Side-chain changes in a minibinder against a Mycobacteriales cyclase

The target is a cyclase from Mycobacteriales, possibly just one domain of it: MTAEGSRASVEVVRSSVVRAPREEVWAHVVTAEGISDEFRPLLRMRIPARLAGASIADVPLGRPLGRAWILLGGVVPLEYDDLVLVDLEAPRFFQERSELGSCRVWEHRRELESLADGSTRITDTLRAVPRALIPGSVVRVLVGALFTHRHRRLVRKFG

The starting design is a 64-residue minibinder: QKEEKEEEEEIEEEVEEVIKELVEVLKKGDTSKKELKILVALLDFALEMLKEEKEEEKEEEKKQ

Predicted structure:
């Protein structure tokens, strides 16, 4: 019997150092605007209106939060994320475990570490199980490229 | 800087390989409408990502 879990999970890690205190970075990255800024100009994220203005630090853990759509050029829906936040400790980390259109399992953990010089290390750890016909190599490469882009945006924002 | 540039070149090469892989899957033509939509969306994303990488390289060269 072949289970989708026996298809290789895809793992990606991206880490960068930014010139801002952890609390400042946290305040940005937990907002819809901050997360959307990481995707620009490639993609836009559209979250449910009832979550507009909310921080992910204030939402209940373990519950479906609604579907976030990821749009190419702000118009064409490419992907969705059925958000479930499973762990969070402000201002240190958050973790989602969600379903995407392309993946049965999407786990994303972002960790912020204060460094001795006052800067912050941002580490994103991704684990994905692609849906049946989608090659794992495709997911690994595209997730890797996406998070490289997001980290470039963060470095440009904070220095 | 050197490590960042080498990583960019590897990403571009890997995205080009993914585009080829997605095209091969699409050419087989043995997919449902639902699967086809997902694969086309991934192809569109890969193509746009490659374009964005090239545009970012041009913008950085102009600033220098």
């Amino acid at each position: 019997m072949t289970a989708e879990g026996s298809r290789a999970s895809v793992e990606v890690v991206r880490s960068s150092v930014v010139r801002a205190p952890r609390e400042e970075v946290w305040a940005h990255v937990v907002t819809a605007e901050g997360i959307s800024d990481e995707f620009r100009p490639l993609l836009r994220m559209r979250i449910p209106a009832r979550l507009a203005g909310a921080s992910i630090a204030d939402v209940p853990l373990g519950r479906p939060l609604g579907r976030a759509w990821i749009l190419l050029g702000g118009v064409v829906p490419l992907e969705y994320d059925d958000l479930v936040l499973v762990d969070l400790e402000a201002p240190r980390f958050f973790q989602e475990r969600s379903e995407l259109g392309s993946c049965r399992v999407w786990e994303h953990r972002r960790e912020l570490e204060s460094l001795a010089d006052g800067s912050t290390r941002i580490t994103d750890t991704l684990r994905a199980v692609p849906r049946a016909l989608i090659p794992g190599s495709v997911v690994r490469v595209l997730v890797g490229a996406l998070f490289t882009h997001r980290h470039r945006r963060l470095v440009r924002k904070f220095g | 800087q050197k490590e960042e540039k080498e990583e960019e070149e590897e990403i571009e090469e890997e995205v080009e390989e993914v585009i080829k892989e997605l095209v091969e899957v699409l050419k087989k033509g043995d997919t449902s409408k639902k699967e086809l939509k997902i694969l086309v969306a991934l192809l569109d994303f890969a193509l746009e990502m490659l374009k964005e990488e090239k545009e970012e390289e041009k913008e950085e060269e102009k600033k220098q």

All structures here are computed, and every effect on binding comes from a calculated assessment of the interface rather than an experiment.

The binder lays two helices against the target. Helix 1 follows a helical stretch of the target, with binder Val18 against target Val138, Val141 and Leu142. Helix 2 crosses neighboring loops and strands, with binder Phe45 among target Leu42, Leu43, Leu78, Leu142 and Leu146. At one end, binder Glu8, Glu53 and Glu56 form salt bridges with target Arg152. Each step is made on, and compared with, the best design so far, which I call the reference. Changes always refer to binder residues.

Step 1. Gln1Asn ranks higher and becomes the reference. This residue sits in the loop at the binder's N-terminus, and neither amide makes steady contact with the target, so the contacts don't explain the gain.

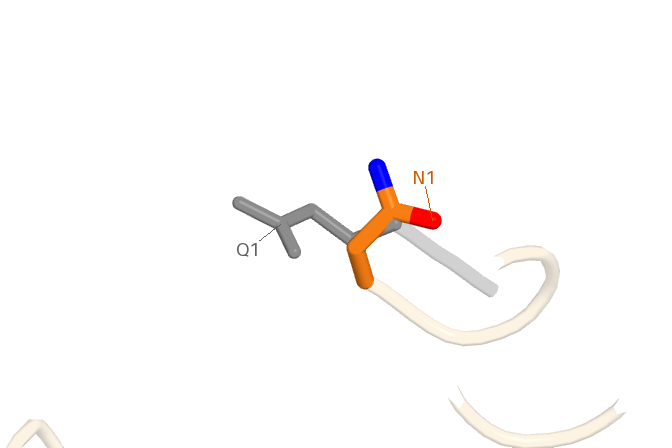
Gln1Asn with the old binder laid onto the new pose and no target residue close enough to draw; close-ups show old side chains in gray, new ones in orange and target residues in blue. The close-ups each come from a single predicted structure, whose polar contacts are dashed; a bond that most other predictions lack is treated as absent in the text.

Step 2. Phe45Tyr ranks far lower and is dropped. The helix 2 phenylalanine sits among target leucines, and with tyrosine the binder can no longer be placed reliably. The added hydroxyl probably finds neither room nor a hydrogen-bond partner in these greasy surroundings.

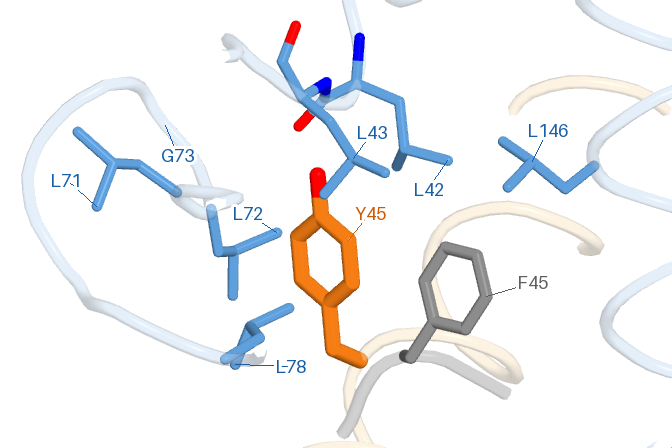
Phe45Tyr laid onto the earlier pose, with target residues including Leu42, Leu43, Leu78 and Leu146.

Step 3. Glu21Met and Met49Ser together are expected to reduce affinity sharply, so neither is kept. In the reference, Glu21 on helix 1 hydrogen-bonds to target Ser137 and touches Pro135 and Val138, while Met49 on helix 2 covers target Leu42, Ala145 and Leu146. The variant's position is uncertain. Losing either the hydrogen bond or the nonpolar cover could be responsible.

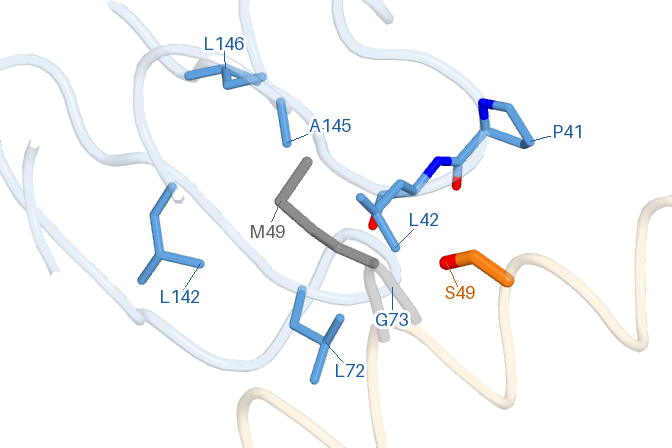
Met49Ser laid onto the earlier pose, with target residues including Leu42, Ala145 and Leu146.

Step 4. With Ala41Val, the design ranks lower and the reference stands. Both side chains meet target Leu78 from helix 2, but binder Val25 now loses target Pro135 and binder Ile38 loses target Ser102. The branched valine may be nudging the binder away from those loops.

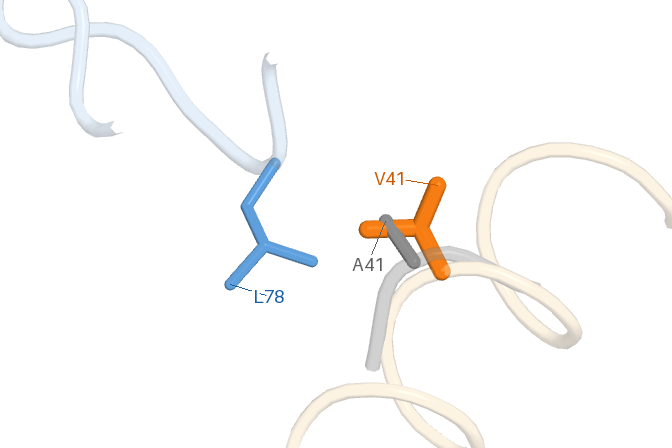
Ala41Val beside target Leu78.

Step 5. Val18Ala brings a large drop in predicted affinity and is discarded. Valine fits against target Val138, Val141 and Leu142, and with alanine no dependable binding mode emerges. Removing two methyl groups probably leaves a gap where helix 1 needs a snug hydrophobic fit.

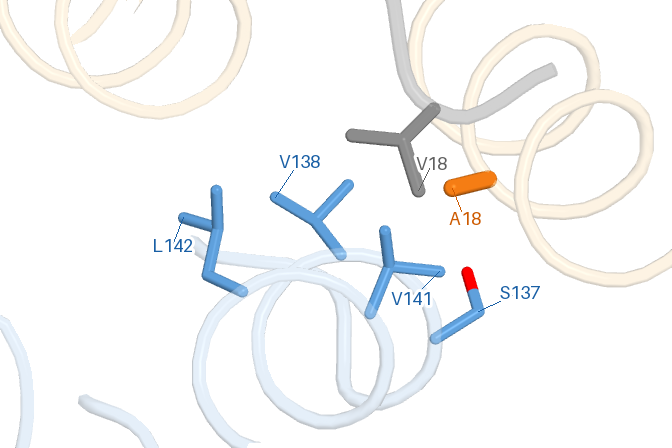
Val18Ala with target Ser137, Val138, Val141 and Leu142.

Step 6. The pair Leu22Ala and Leu42Ile ranks much lower and is set aside. Binder Leu22 on helix 1 normally rests against target Val138, and binder Leu42 on helix 2 against target Ser102, Ile134 and Leu142. The variant has no clear placement. One change shortens a side chain and the other moves its branch toward the backbone, and either could spoil the fit.

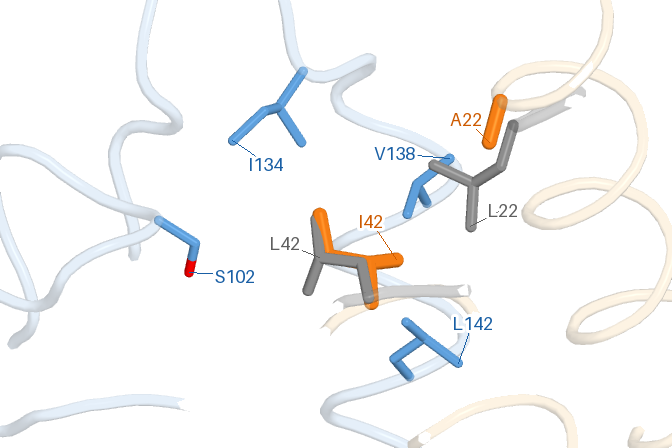
Leu22Ala and Leu42Ile laid onto the earlier pose, with target Ser102, Ile134, Val138 and Leu142.

Step 7. Glu56Tyr is expected to enhance affinity and is carried forward. In the reference model, this glutamate late in helix 2 pairs with target Arg156. Tyrosine instead lies against target Arg152, while binder Glu59 takes over the Arg156 salt bridge and binder Met49 loses target Leu146. Aromatic rings pair well with arginine's flat, charged head and long stem, which may explain the gain.

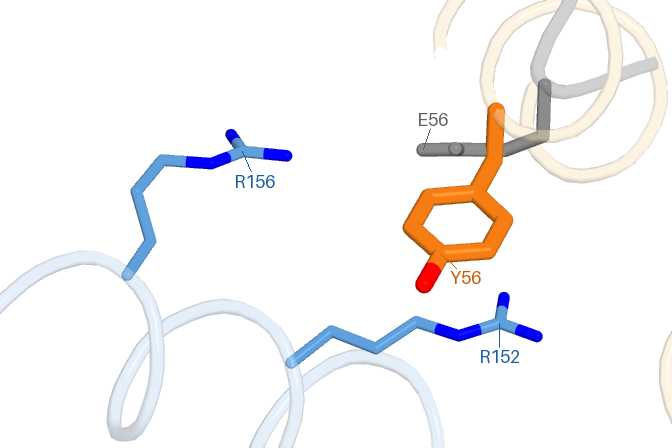
Glu56Tyr with target Arg152 and Arg156.

Step 8. Met49Leu ranks about level, so methionine stays. Leucine keeps the contacts with target Leu42 and Ala145 and also reaches Leu142. The site seems to accept either medium-sized aliphatic side chain, and the extra contact earns nothing noticeable.

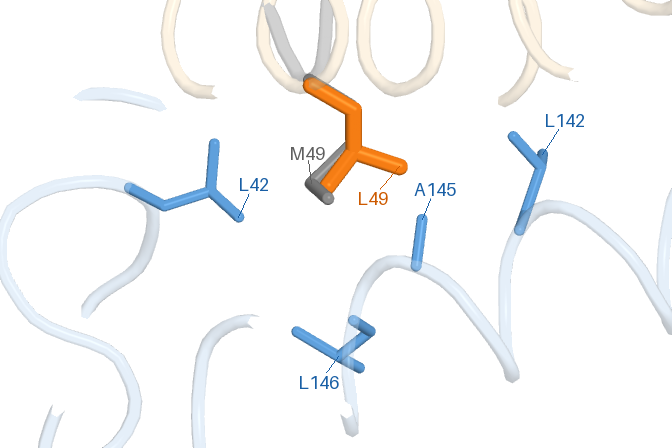
Met49Leu with target Leu42, Leu142, Ala145 and Leu146.

Step 9. Combining Leu22Trp with Phe45Tyr gives a far lower rank, and both are dropped. A bulky ring replaces the leucine next to target Val138, a hydroxyl again enters the target's leucine cluster, and the binding mode becomes uncertain. Phe45Tyr did this alone in step 2, so we learn little about tryptophan at 22.

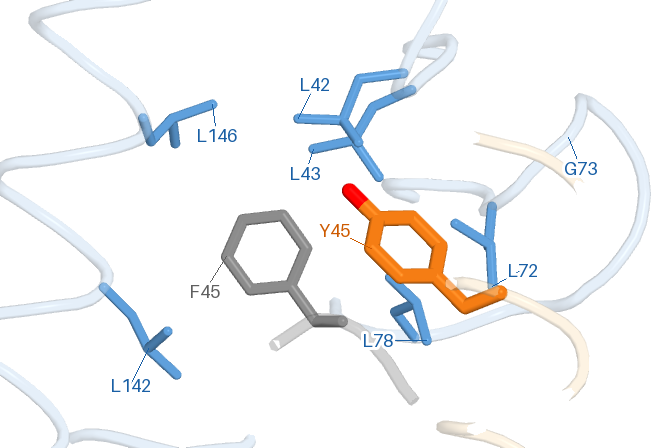
Phe45Tyr laid onto the earlier pose, with target residues including Leu42, Leu43, Leu78, Leu142 and Leu146.

Step 10. For Glu35Ile plus Ile38Val, expected affinity falls steeply and the reference holds. Early in helix 2, Glu35 touches target Leu133 and Ile38 touches target Ile134, but the variant cannot be positioned with confidence. Valine may fall short of that loop, or a β-branched residue at 35 may suit the helix poorly. The two effects can't be separated.

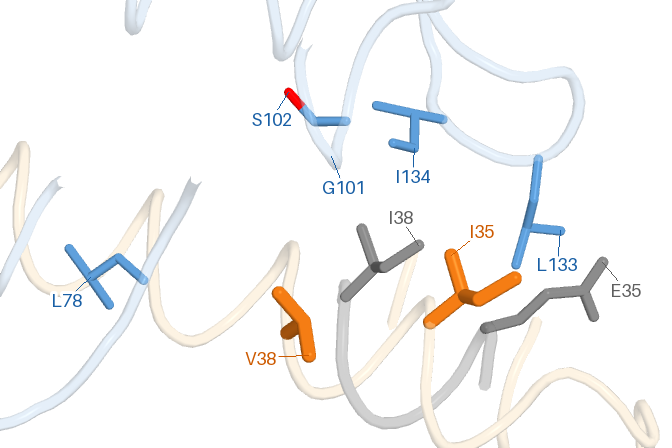
Glu35Ile and Ile38Val laid onto the earlier pose, with target residues including Ser102, Leu133 and Ile134.

Step 11. Leu36Arg leaves the ranking essentially unchanged and is not adopted. Neither residue at this helix 2 position steadily touches the target, which probably explains why a charge is tolerated. Elsewhere, binder Met49 regains target Leu146 and binder Glu21 loses target Val138.

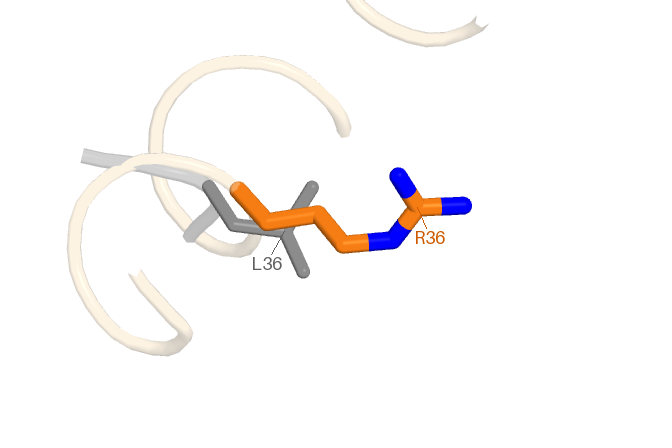
Leu36Arg, with no target residue near enough to draw.

Step 12. Tyr56Gln ranks far lower, so tyrosine remains. Glutamine makes no lasting contact where the ring met target Arg152. Binder Phe45 also loses target Leu42, and binder Glu59 loses its bridge to target Arg156. A neutral amide offers neither glutamate's charge nor tyrosine's broad face, so it plausibly leaves this end poorly anchored.

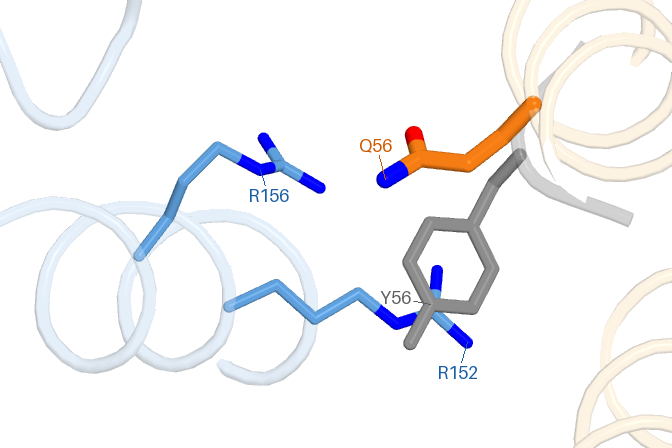
Tyr56Gln with target Arg152 and Arg156.

Step 13. Leu42Lys is expected to reduce affinity greatly and is rejected. The binder's leucine sits against target Ile134 and Leu142, and with lysine the model finds no convincing arrangement. The likely cost is burying a charge between nonpolar side chains.

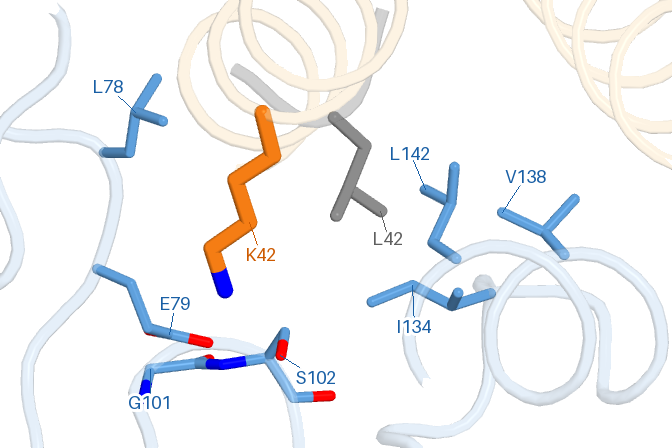
Binder Leu42Lys laid onto the earlier pose, with target residues including Ser102, Ile134, Val138 and Leu142.

Step 14. Asp44Asn makes no appreciable difference to the rank, and the reference stays. The helix 2 aspartate only grazes target Leu72 and Leu78, and asparagine has no steady contact. Removing the charge alone seems to achieve little. The bridge from binder Glu59 to target Arg156 disappears too, suggesting it was not the main loss in step 12.

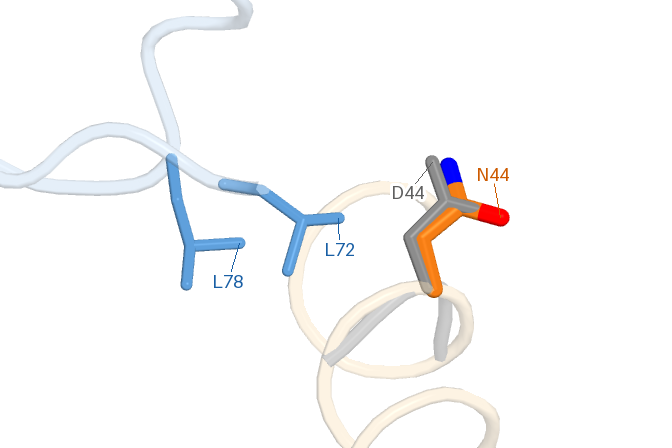
Asp44Asn with target Leu72 and Leu78.

Step 15. Met49Phe ranks lower and is not kept. The ring retains target Ala145 but loses target Leu42, and a new salt bridge from binder Glu8 to target Arg152 does not compensate. Since leucine was tolerated here, the ring's bulk or rigidity is the likelier problem.

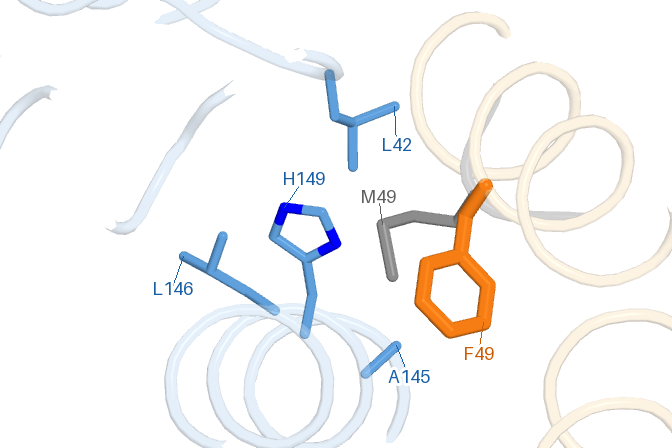
Met49Phe with target Leu42, Ala145, Leu146 and His149.

Step 16. Together, Glu35Gln and Asp44Met are expected to enhance affinity, and both enter the reference. Gln35 keeps the contact with target Leu133, while Met44 settles against target Leu78, which aspartate only brushed. Binder Leu42 also gains target Ser102, and binder Ala46 gains target Leu142. Better nonpolar contact at 44 is a plausible cause, but neither change is tested alone.

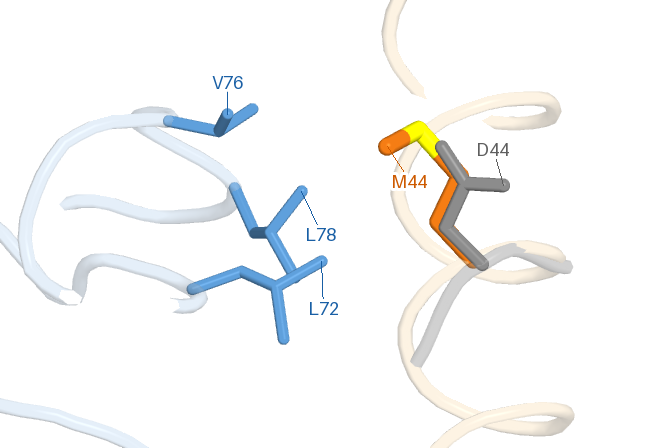
Asp44Met with target Leu72, Val76 and Leu78.

Step 17. Glu8Ala ranks higher and is retained. At this helix 1 position, both old and new residues make only glancing contact with target Arg152, but binder Glu7 now forms a salt bridge to it. Alanine may clear the way for its neighbor, or steady the helix by easing repulsion in a glutamate-rich stretch.

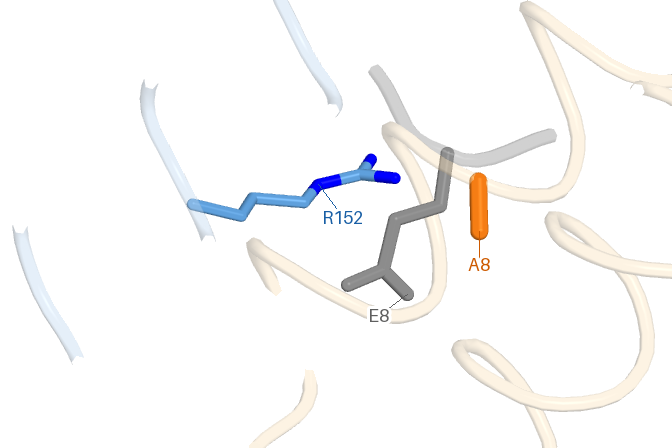
Glu8Ala beside target Arg152.

Step 18. With Phe45Leu, the design ranks far lower and phenylalanine stays. The ring spans target Leu43, Leu78, Leu142 and Leu146, and the leucine variant has no trustworthy placement. Hydrophobicity alone is apparently insufficient. Taken with the tyrosine result, this suggests a site that needs a large, flat, wholly nonpolar side chain.

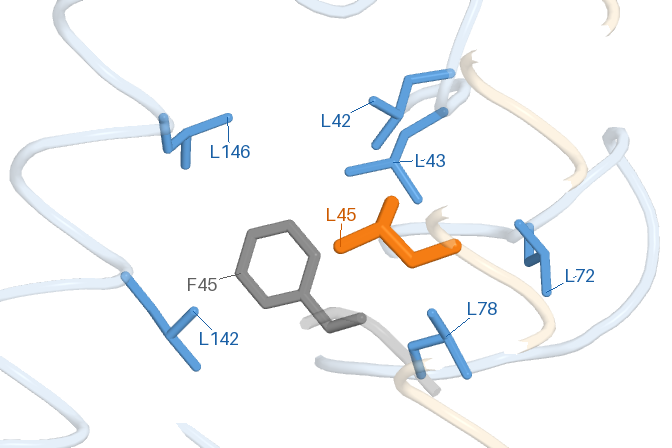
Phe45Leu laid onto the earlier pose, with target Leu42, Leu43, Leu72, Leu78, Leu142 and Leu146.

The best design overall is the reference from step 17, carrying Gln1Asn, Glu8Ala, Glu35Gln, Asp44Met and Glu56Tyr. It ranks far higher than the start, and its interface is predicted with confidence: NKEEKEEAEEIEEEVEEVIKELVEVLKKGDTSKKQLKILVALLMFALEMLKEEKEYEKEEEKKQ

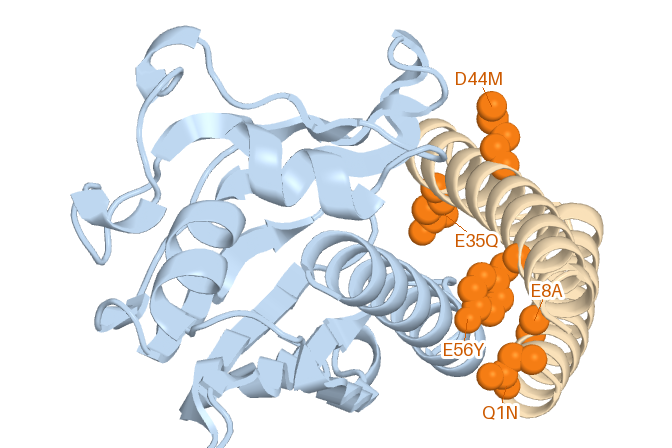
The whole final complex, with the target in pale blue, the binder in pale orange and side chains that differ from the start as orange spheres.

For this target, the predictions favor a closely fitted hydrophobic center: binder Phe45 in the target's leucine cluster, Val18 against target Val138, Val141 and Leu142, and binder Leu42 against target Ile134. Around that, they favor a small alanine at binder position 41 and methionine or leucine at 49. Binder Glu21, Leu22 and Ile38 also line the interface, but are changed only in pairs, so their individual needs remain open.

At the edges, the predictions favor tyrosine at binder position 56 against target Arg152, and alanine at 8, with binder Glu7 and Glu53 supplying salt bridges to that arginine. Met44 beside target Leu78 and Gln35 beside target Leu133 are favored as a pair. The modelled results argue against shrinking binder position 18, adding bulk at 41, putting lysine at 42, using tyrosine or leucine at 45, placing phenylalanine at 49, or settling for glutamine at 56.